# Residue replacements in a minibinder against an alpha/beta hydrolase fold protein

The target was an alpha/beta hydrolase fold protein from Pseudomonadota.

Target sequence: MLNPALLNLPSTSYHFTEVEGLNVFYRSAGDPCAPTIVLLHGFPSSSHMFRDLIPLLADRFHVIAPDYIGFGYSDAPSAQEFEYSFRHLTEIVQSLLGKFGIEAYYLYMQDYGGPIGLRLATAHPERVLGLVFQNANVYMEGVSQAAADVFMPLWLRGDETGARQMLLAQTTRFQYTQGARNSASLNPDAWTHDQALLDRPGSADRQMALFKDYQTNVALYEEWQAYFRQRQPKSLVAWGKGDPFFGVPGAEAFKRDLTNLEVHYFDAGHFALEEDCPAIAALIKRYF

Starting binder sequence: MKLIEEFTIKNLSELSDVDLKDLKVVEVDGKPFFKLKRIKNPNDYVFIEAKNGKWKVTIFLEN

Modelled complex:
């Protein structure tokens, strides 16, 4: 028997709003009175990476998925006009949530979303209802040799050679395809969309500034681990074990500091939602 | 190995006397480090770890 409500599945809506003089794009779904989940995207993507997750969460959550300044459809001022740092990106996300009057939330964090979410969470731990880490590294054990080979020359010497390779279309595709279990299940629209936005004028300067600043996140790992021990936020790790940059040892390391925790591995890569979105959505709704 | 020096820096660009050719991500006693050699003294190993929002640098002489 068909339930008429199934024929009217929740739909994603698309918005722009001004935050600190800048236009921020966000995707939204679900009842504004339901508990809020904020979906924090990674490099080189945007809220587009959450396109399939949003409708699956909308029956239980008020879903908000912003694009950071310099990413996706949000404003992308030059690096001379806007300080591209994880501190500043976090301030914009915090201001967005403040504009909406949102004072309690779950955080879904992928890649760059980890540092942004944890900077937000440690600044306002009383607001955190729960945390989801999807290939969002918080432990040096999770840093691969491949990641170190790209970023240590940048951090130590300003050598952008490897970091600039991360902006190429073949590298964007590699981030989606490496470690995935079935290449035929991967929609090429994902990395095509990301690359189109990454190729906009001025993007290289903005992305280099953030790559250079990423060392400040690694330097903060111990502070975030102390936050886990002190506050014990209810947490879910959903990790694509084929990730070439952030490895399984980093996902396992959460067990050292968190007791209110579930850790789940997927036969998937860095963008595990591309292959395992329904399973990850179900985990979130069951666990929280 | 013999400890030569130990100090803390805020930004990795402050560390000029390291050779990137032999950069490794390593684990010593269950603790991860970036391991390099020095340029001026290539028998010295430099271990870099994240600590309290900064970088702890420990330099050892290889005997």
């Amino acid at each position: 028997m068909l339930n008429p409500a199934l024929l009217n599945l929740p739909s994603t809506s698309y918005h722009f709003t001004e935050v600190e003089g800048l236009n921020v794009f966000y995707r939204s779904a679900g009842d504004p009175c339901a508990p809020t989940i904020v979906l924090l995207h990674g490099f080189p993507s945007s809220s587009h990476m959450f396109r399939d997750l949003i409708p699956l969460l909308a029956d239980r959550f008020h879903v908000i998925a912003p694009d950071y300044i310099g990413f996706g459809y949000s404003d992308a001022p030059s690096a001379q006009e806007f300080e591209y740092s994880f501190r500043h990106l976090t301030e914009i996300v915090q201001s967005l949530l403040g504009k909406f009057g949102i004072e309690a939330y779950y955080l879904y964090m992928q890649d760059y979303g980890g540092p942004i979410g944890l900077r937000l969470a440690t600044a306002h731990p009383e607001r955190v209802l729960g945390l989801v880490f999807q290939n969002a590294n918080v432990y040096m054990e999770g840093v691969s040799q491949a990641a170190a080979d790209v970023f240590m020359p940048l951090w130590l010497r300003g050598d952008e050679t490897g970091a600039r390779q991360m902006l190429l279309a073949q590298t964007t595709r590699f981030q989606y395809t490496q470690g995935a279990r079935n290449s035929a299940s991967l929609n090429p629209d994902a990395w095509t969309h990301d690359q189109a936005l990454l190729d906009r004028p001025g993007s290289a300067d903005r992305q280099m500034a953030l790559f250079k600043d990423y060392q400040t996140n690694v330097a903060l790992y111990e502070e975030w681990q102390a936050y886990f021990r002190q506050r014990q936020p209810k947490s879910l790790v959903a990790w694509g074990k084929g990730d070439p940059f952030f490895g399984v040892p980093g996902a396992e390391a959460f067990k050292r500091d968190l007791t209110n925790l579930e850790v789940h591995y997927f036969d998937a890569g860095h963008f595990a939602l591309e292959e395992d979105c329904p399973a990850i959505a179900a985990l979130i709704k069951r666990y929280f | 190995m013999k400890l030569i020096e130990e100090f803390t820096i805020k930004n990795l660009s402050e560390l000029s006397d390291v050779d990137l050719k032999d950069l490794k991500v390593v684990e010593v006693d269950g603790k991860p480090f970036f391991k390099l050699k020095r340029i001026k003294n290539p028998n010295d190993y430099v271990f870099i770890e994240a600590k309290n929002g900064k970088w702890k640098v420990t330099i050892f002489l290889e005997n």

All structures and binding effects described here were computed, not measured.

1. The first variant made three replacements in the binder: p.Leu23Asn, p.Ile39Glu and p.Ala50Tyr. Leu23 had rested against target Ala148 and Met152, with a backbone hydrogen bond to Gln145; Ile39 had grazed target Arg157, and Ala50 had met target Val218. Predicted affinity was far lower, and the starting design was kept. The complex could not be modelled reliably, so no contacts explained the loss, although a polar amide would plausibly suit leucine's nonpolar site poorly.

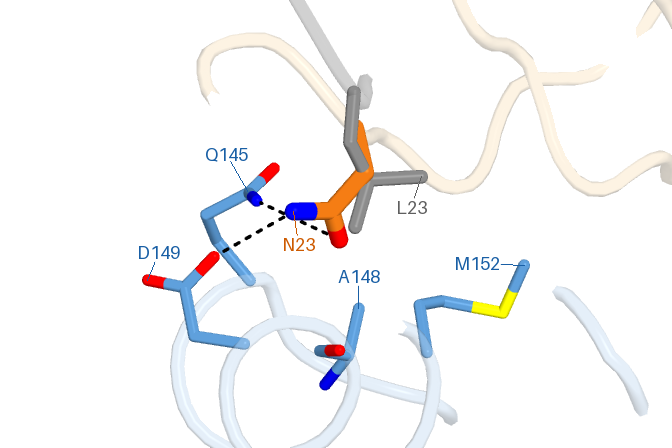
Binder p.Leu23Asn beside target Gln145, Ala148, Asp149 and Met152, with the old side chain gray, the new one orange and target residues blue. The close-ups each come from a single predicted structure, whose polar contacts are dashed; the text counts only contacts that most of the models share.

2. Next came p.Lys24Arg, p.Pro32Val and p.Trp55Phe, all on strands. Lys24 had brushed target Gln145, Pro32 had lain against target Met140 and Glu141, and Trp55 had covered the target's helical Gln215, Val218 and Ala219. Predicted affinity was higher, making this the best design so far. Arg24 and Val32 kept the same partners, while Phe55 let go of target Val218. The smaller ring may have fitted more comfortably, but no replacement could be credited individually.

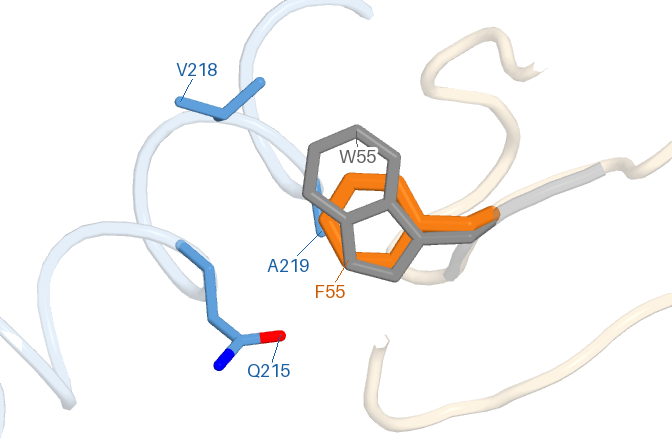
Binder p.Trp55Phe with target Gln215, Val218 and Ala219.

3. To that design were added p.Leu12Trp, p.Val25Met and p.Lys51Arg. Loop residue Leu12 had nestled among target Met152, Trp155 and Gln215; Val25 had held target Gln145 through packing and a backbone hydrogen bond; Lys51 had skimmed target Ala219 and Glu222. The variant was dropped, its predicted affinity much lower. Trp12 additionally reached target Leu156, but Met25 abandoned target Gln145 for Val143, and binder Phe34 lost target Ala148. The larger side chains may have disturbed the fit along this helix.

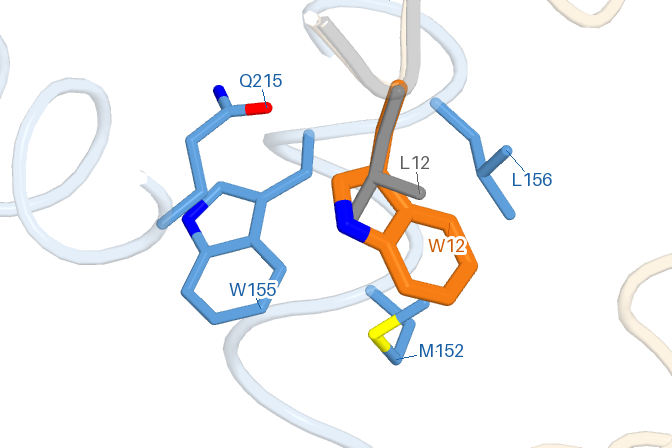
Binder p.Leu12Trp among target Met152, Trp155, Leu156 and Gln215.

4. This variant combined p.Leu15Phe, p.Arg24Glu and p.Ile48Leu. From its loop, Leu15 had leaned on target Leu156, whereas Arg24 and Ile48 had only grazed target Gln145 and Met152, respectively. Predicted affinity came out far lower, and nothing was retained. Phe15 scarcely reached target Leu156, which also lost binder Leu20 while gaining binder Leu12. A rigid ring perhaps upset this cluster of leucines, though the charge reversal could also have contributed.

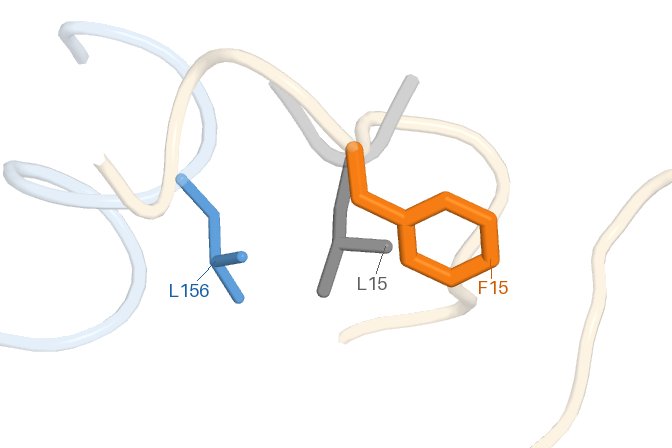
Binder p.Leu15Phe next to target Leu156.

5. The replacements p.Asn11Ser and p.Ala50Phe changed a loop residue lightly touching target Trp155 and Gln215, and a strand residue seated against target Val218 and Ala219. They gave much lower predicted affinity and were discarded. Ser11 grazed only target Gln215, Phe50 added target Met140, and binder Leu12 shifted its packing from target Gln215 to Leu156. Together with the earlier tyrosine, this suggested too little room for an aromatic ring at binder position 50.

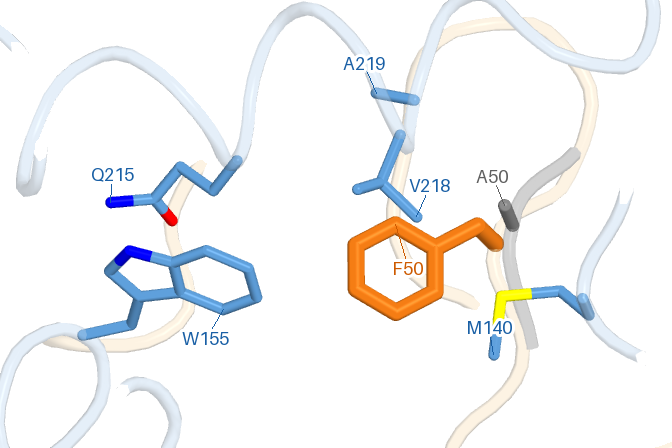
Binder p.Ala50Phe with target Met140, Trp155, Gln215, Val218 and Ala219.

6. Another variant carried p.Leu12Met, p.Gly53Asn and p.Phe55Met. Leu12 had contacted target Met152, Trp155 and Gln215, Gly53 had bonded backbone to backbone with target Ala219, and Phe55 had covered target Gln215 and Ala219. Predicted affinity was lower, so the best design so far stood. Met12 gained target Leu156, and Asn53 added packing against target Leu220 and a hydrogen bond to Glu223. Met55 traded target Gln215 for Val218. Exchanging a ring for a flexible chain may have outweighed the added contacts.

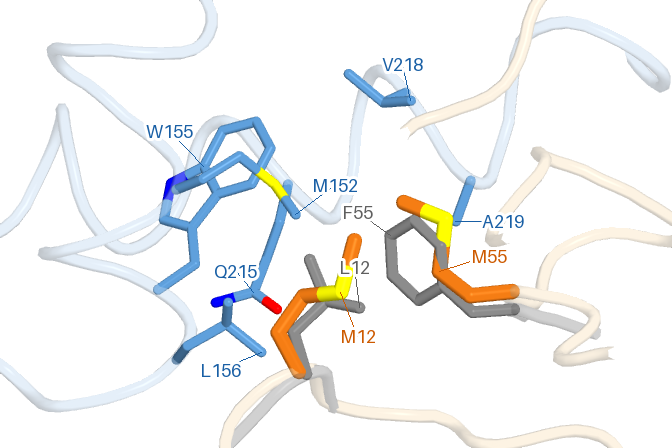
Binder p.Leu12Met and p.Phe55Met with target Met152, Trp155, Leu156, Gln215, Val218 and Ala219.

7. Two loop leucines were changed by p.Leu15Glu and p.Leu20Ile. Both had lain against target Leu156, and Leu20 also against target Pro153. With lower predicted affinity, the pair was not kept. Glu15 made a backbone hydrogen bond to target Arg157 but left Leu156; Ile20 kept its partners and added target Arg157. The likelier cost was putting a carboxylate where a hydrophobic side chain had covered the target's leucine.

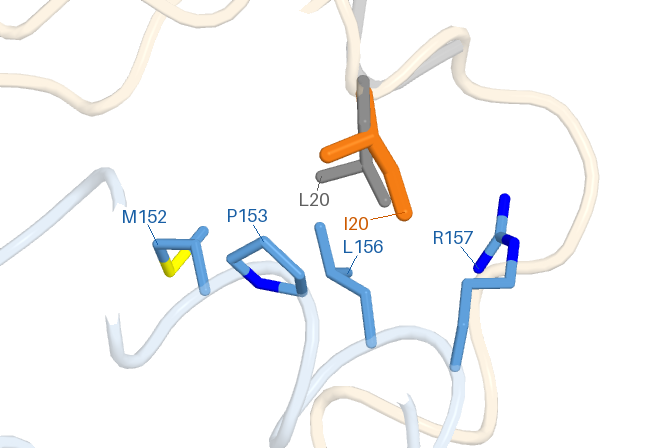
Binder p.Leu20Ile near target Met152, Pro153, Leu156 and Arg157.

8. Then p.Ser16Lys was paired with p.Ala50Pro. Ser16 had brushed target Arg157, and Ala50 had sat against target Val218 and Ala219. Predicted affinity was higher, and this became the best design so far. Lys16 formed a backbone hydrogen bond to target Arg157, Pro50 met target Met140 and Ala219, and binder Phe55 regained target Val218. Compact proline may have filled the space without the crowding of an aromatic ring, although its effect was not separated from the lysine's.

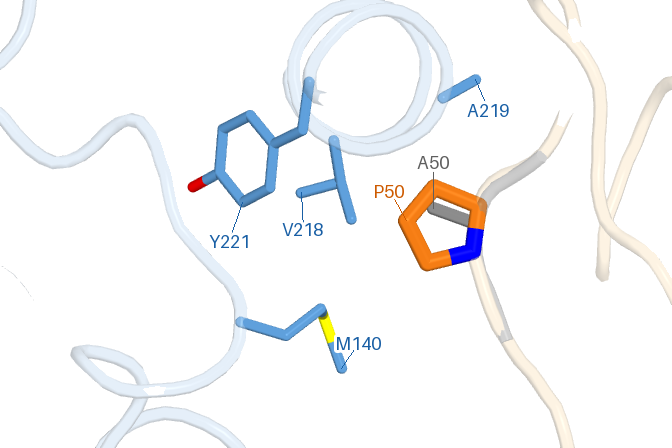
Binder p.Ala50Pro among target Met140, Val218, Ala219 and Tyr221.

9. On this background, p.Ile9Val, p.Asp44Leu and p.Glu49Ala altered strand residues that had no persistent contact with the target. Predicted affinity was essentially unchanged, and they were not adopted. The new side chains also stayed clear of the interface. Binder Leu12 lost its packing against target Gln215, and binder Asn52 its backbone hydrogen bond to target Glu222, apparently at little cost.

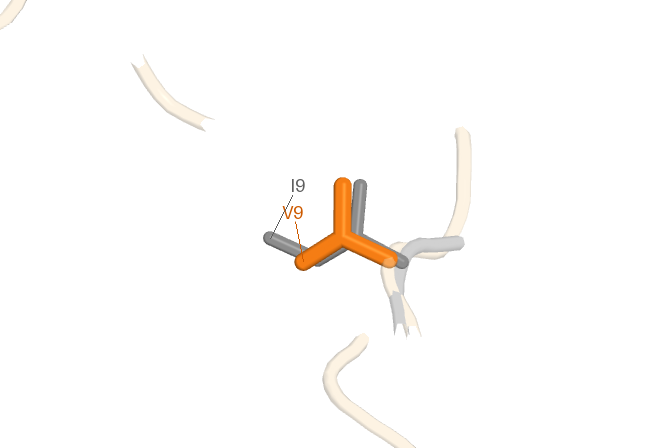
Binder p.Ile9Val, with no target residue near enough to draw.

10. Three loop replacements followed: p.Leu15Val, p.Ile39Lys and p.Asn52Gly. Leu15 had contacted target Leu156, with a backbone hydrogen bond to Arg157; Asn52 had a similar bond to target Glu222; Ile39 had no stable partner. Predicted affinity stayed about level, and the variant was set aside. Val15 and Gly52 preserved those interactions and Lys39 remained unengaged, though binder Lys16 lost its bond to target Arg157 and binder Val18 its packing against target Leu156. Valine presumably supplied enough hydrophobic surface, and glycine could still offer its backbone.

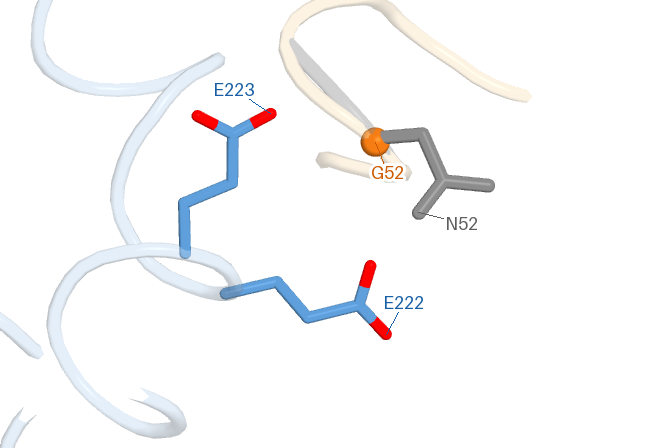
Binder p.Asn52Gly beside target Glu222 and Glu223.

11. The next variant brought p.Lys10Asp, p.Phe33Tyr and p.Leu61Glu. Of the original residues, only Phe33 had approached the target, glancing off its Met140. There was no appreciable change in predicted affinity, and none was carried forward. Tyr33 kept the same faint contact and neither acid engaged the target, which probably explained why the added polarity was tolerated.

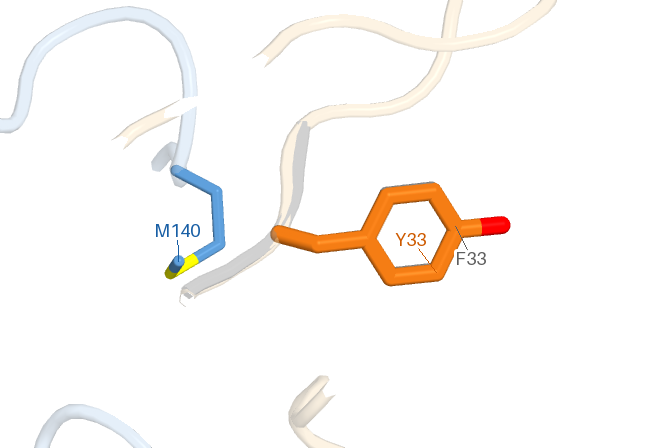
Binder p.Phe33Tyr next to target Met140.

12. Together, p.Val18Ala, p.Val25Thr and p.Phe34Gln changed three hydrophobic residues. Val18 had rested on target Leu156, Val25 had held target Gln145, and Phe34 had spanned target Met140, Val143, Ala148 and Met152. Predicted affinity was far lower, and the variant was rejected. Ala18 kept only its backbone bond to target Arg157, Thr25 merely grazed target Val143 and Gln145, and Gln34 lost target Val143 and Ala148. Thinner nonpolar packing was the likely cause, though the blame could not be apportioned.

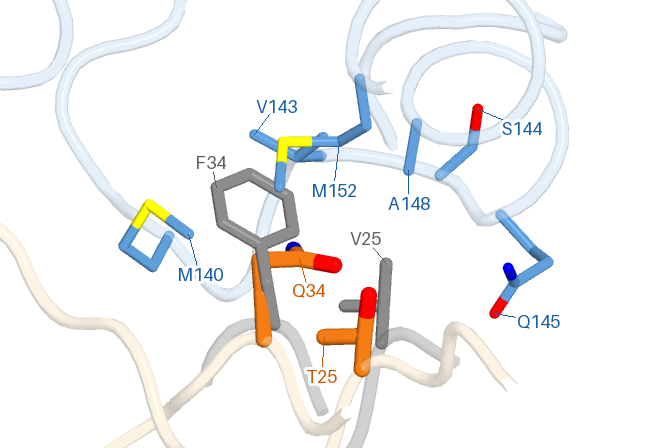
Binder p.Phe34Gln and p.Val25Thr with target Met140, Val143, Gln145, Ala148 and Met152.

13. Here p.Leu15Val returned alongside p.Lys51His. Leu15 had engaged target Leu156 and Arg157, and Lys51 by now formed a salt bridge with target Glu222. Predicted affinity was much the same, leaving the best design so far in place. Val15 again kept its contacts, although binder Lys16 and Val18 lost theirs, and His51 only skimmed target Ala219 and Glu222. The salt bridge therefore seemed to contribute little.

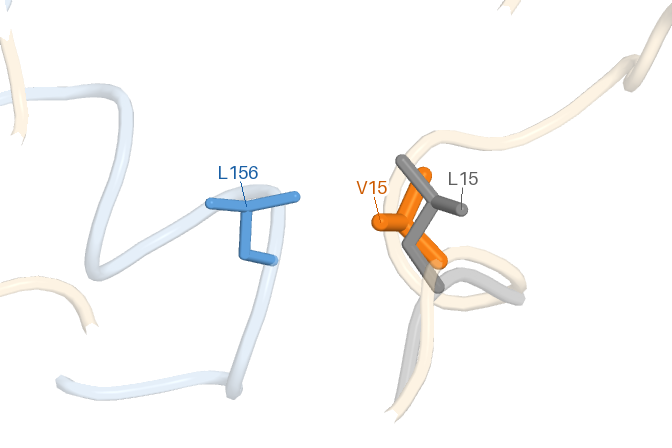
Binder p.Leu15Val beside target Leu156.

14. A further variant joined p.Lys16Arg, p.Ile48Leu and p.Phe55Leu. Lys16 had made a backbone bond to target Arg157, Ile48 had brushed target Met152, and Phe55 had covered target Gln215, Val218 and Ala219. Lower predicted affinity ruled it out. Arg16 and Leu48 behaved like their predecessors, but Leu55 retained only target Ala219. New contacts from binder Leu12 and Pro50 to target Leu156 and Tyr221, respectively, apparently did not make up for the missing ring.

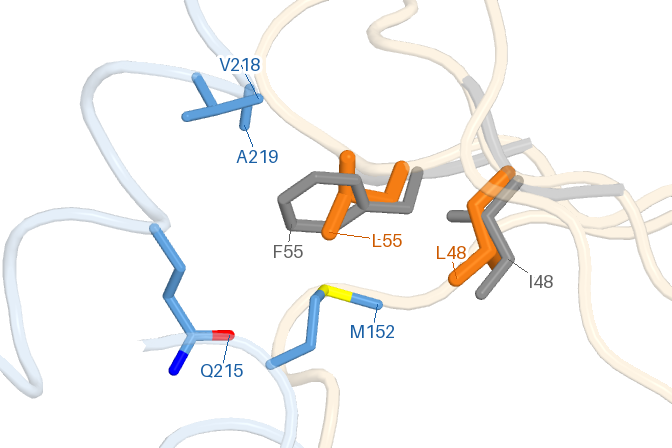
Binder p.Phe55Leu and p.Ile48Leu with target Met152, Gln215, Val218 and Ala219.

15. The pair p.Lys51Ile and p.Phe55Leu changed the lysine bridging to target Glu222 and the ring lying across target Gln215, Val218 and Ala219. Predicted affinity was again lower, and neither was kept. Ile51 made only glancing contacts, binder Asn52 lost its bond to target Glu222, and Leu55 once more held only target Ala219. Since losing the salt bridge had been tolerated with histidine, the ring's removal was the more probable cause.

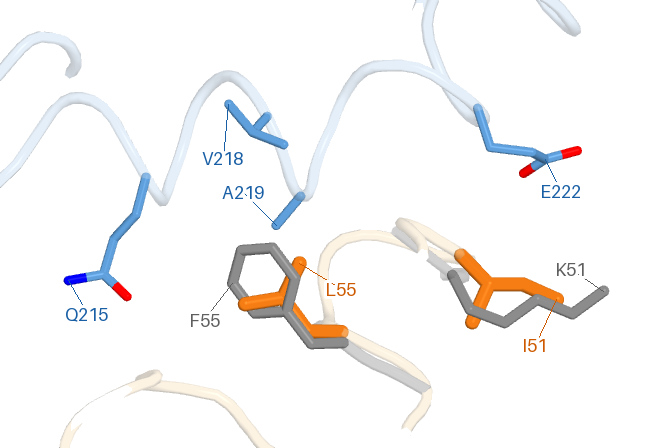
Binder p.Phe55Leu and p.Lys51Ile with target Gln215, Val218, Ala219 and Glu222.

The best design overall was variant 8, carrying p.Ser16Lys, p.Lys24Arg, p.Pro32Val, p.Ala50Pro and p.Trp55Phe. Its predicted affinity was far higher than that of the starting design, and its interface was modelled with confidence.

Final binder sequence: MKLIEEFTIKNLSELKDVDLKDLRVVEVDGKVFFKLKRIKNPNDYVFIEPKNGKFKVTIFLEN

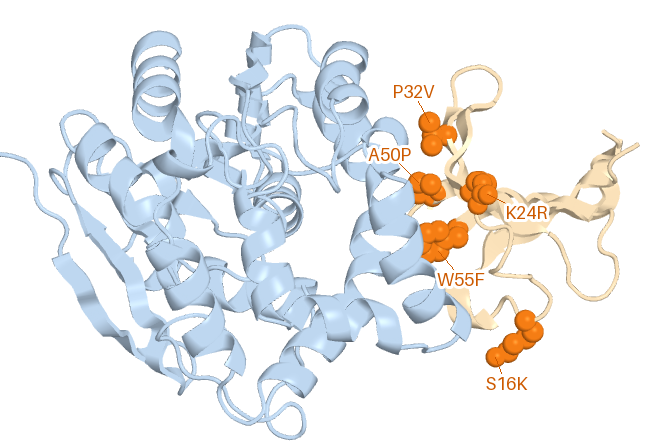
The whole final complex, with the target pale blue, the binder pale orange and side chains that differ from the start as orange spheres.

The predictions favored closely fitted hydrophobic side chains, although replacements always came in groups, so each preference was an inference. Binder Leu23, Val25, Val32 and Phe34 covered the target surface from Met140 to Met152, while the binder's aliphatic Leu12, Leu15, Val18 and Leu20 gathered around target Trp155 and Leu156, with valine also acceptable at position 15. Near target Ala219, the preferred binder had a compact proline at 50 and phenylalanine at 55. Backbone hydrogen bonds to target Gln145, Trp155, Arg157, Gln215 and Ala219 completed the interface, whereas the salt bridge to Glu222 appeared dispensable. In the binder, the predictions argued against aromatic bulk at 12, 15 or 50, polar side chains at 15, 23, 25 or 34, methionine at 25, and leucine or methionine at 55.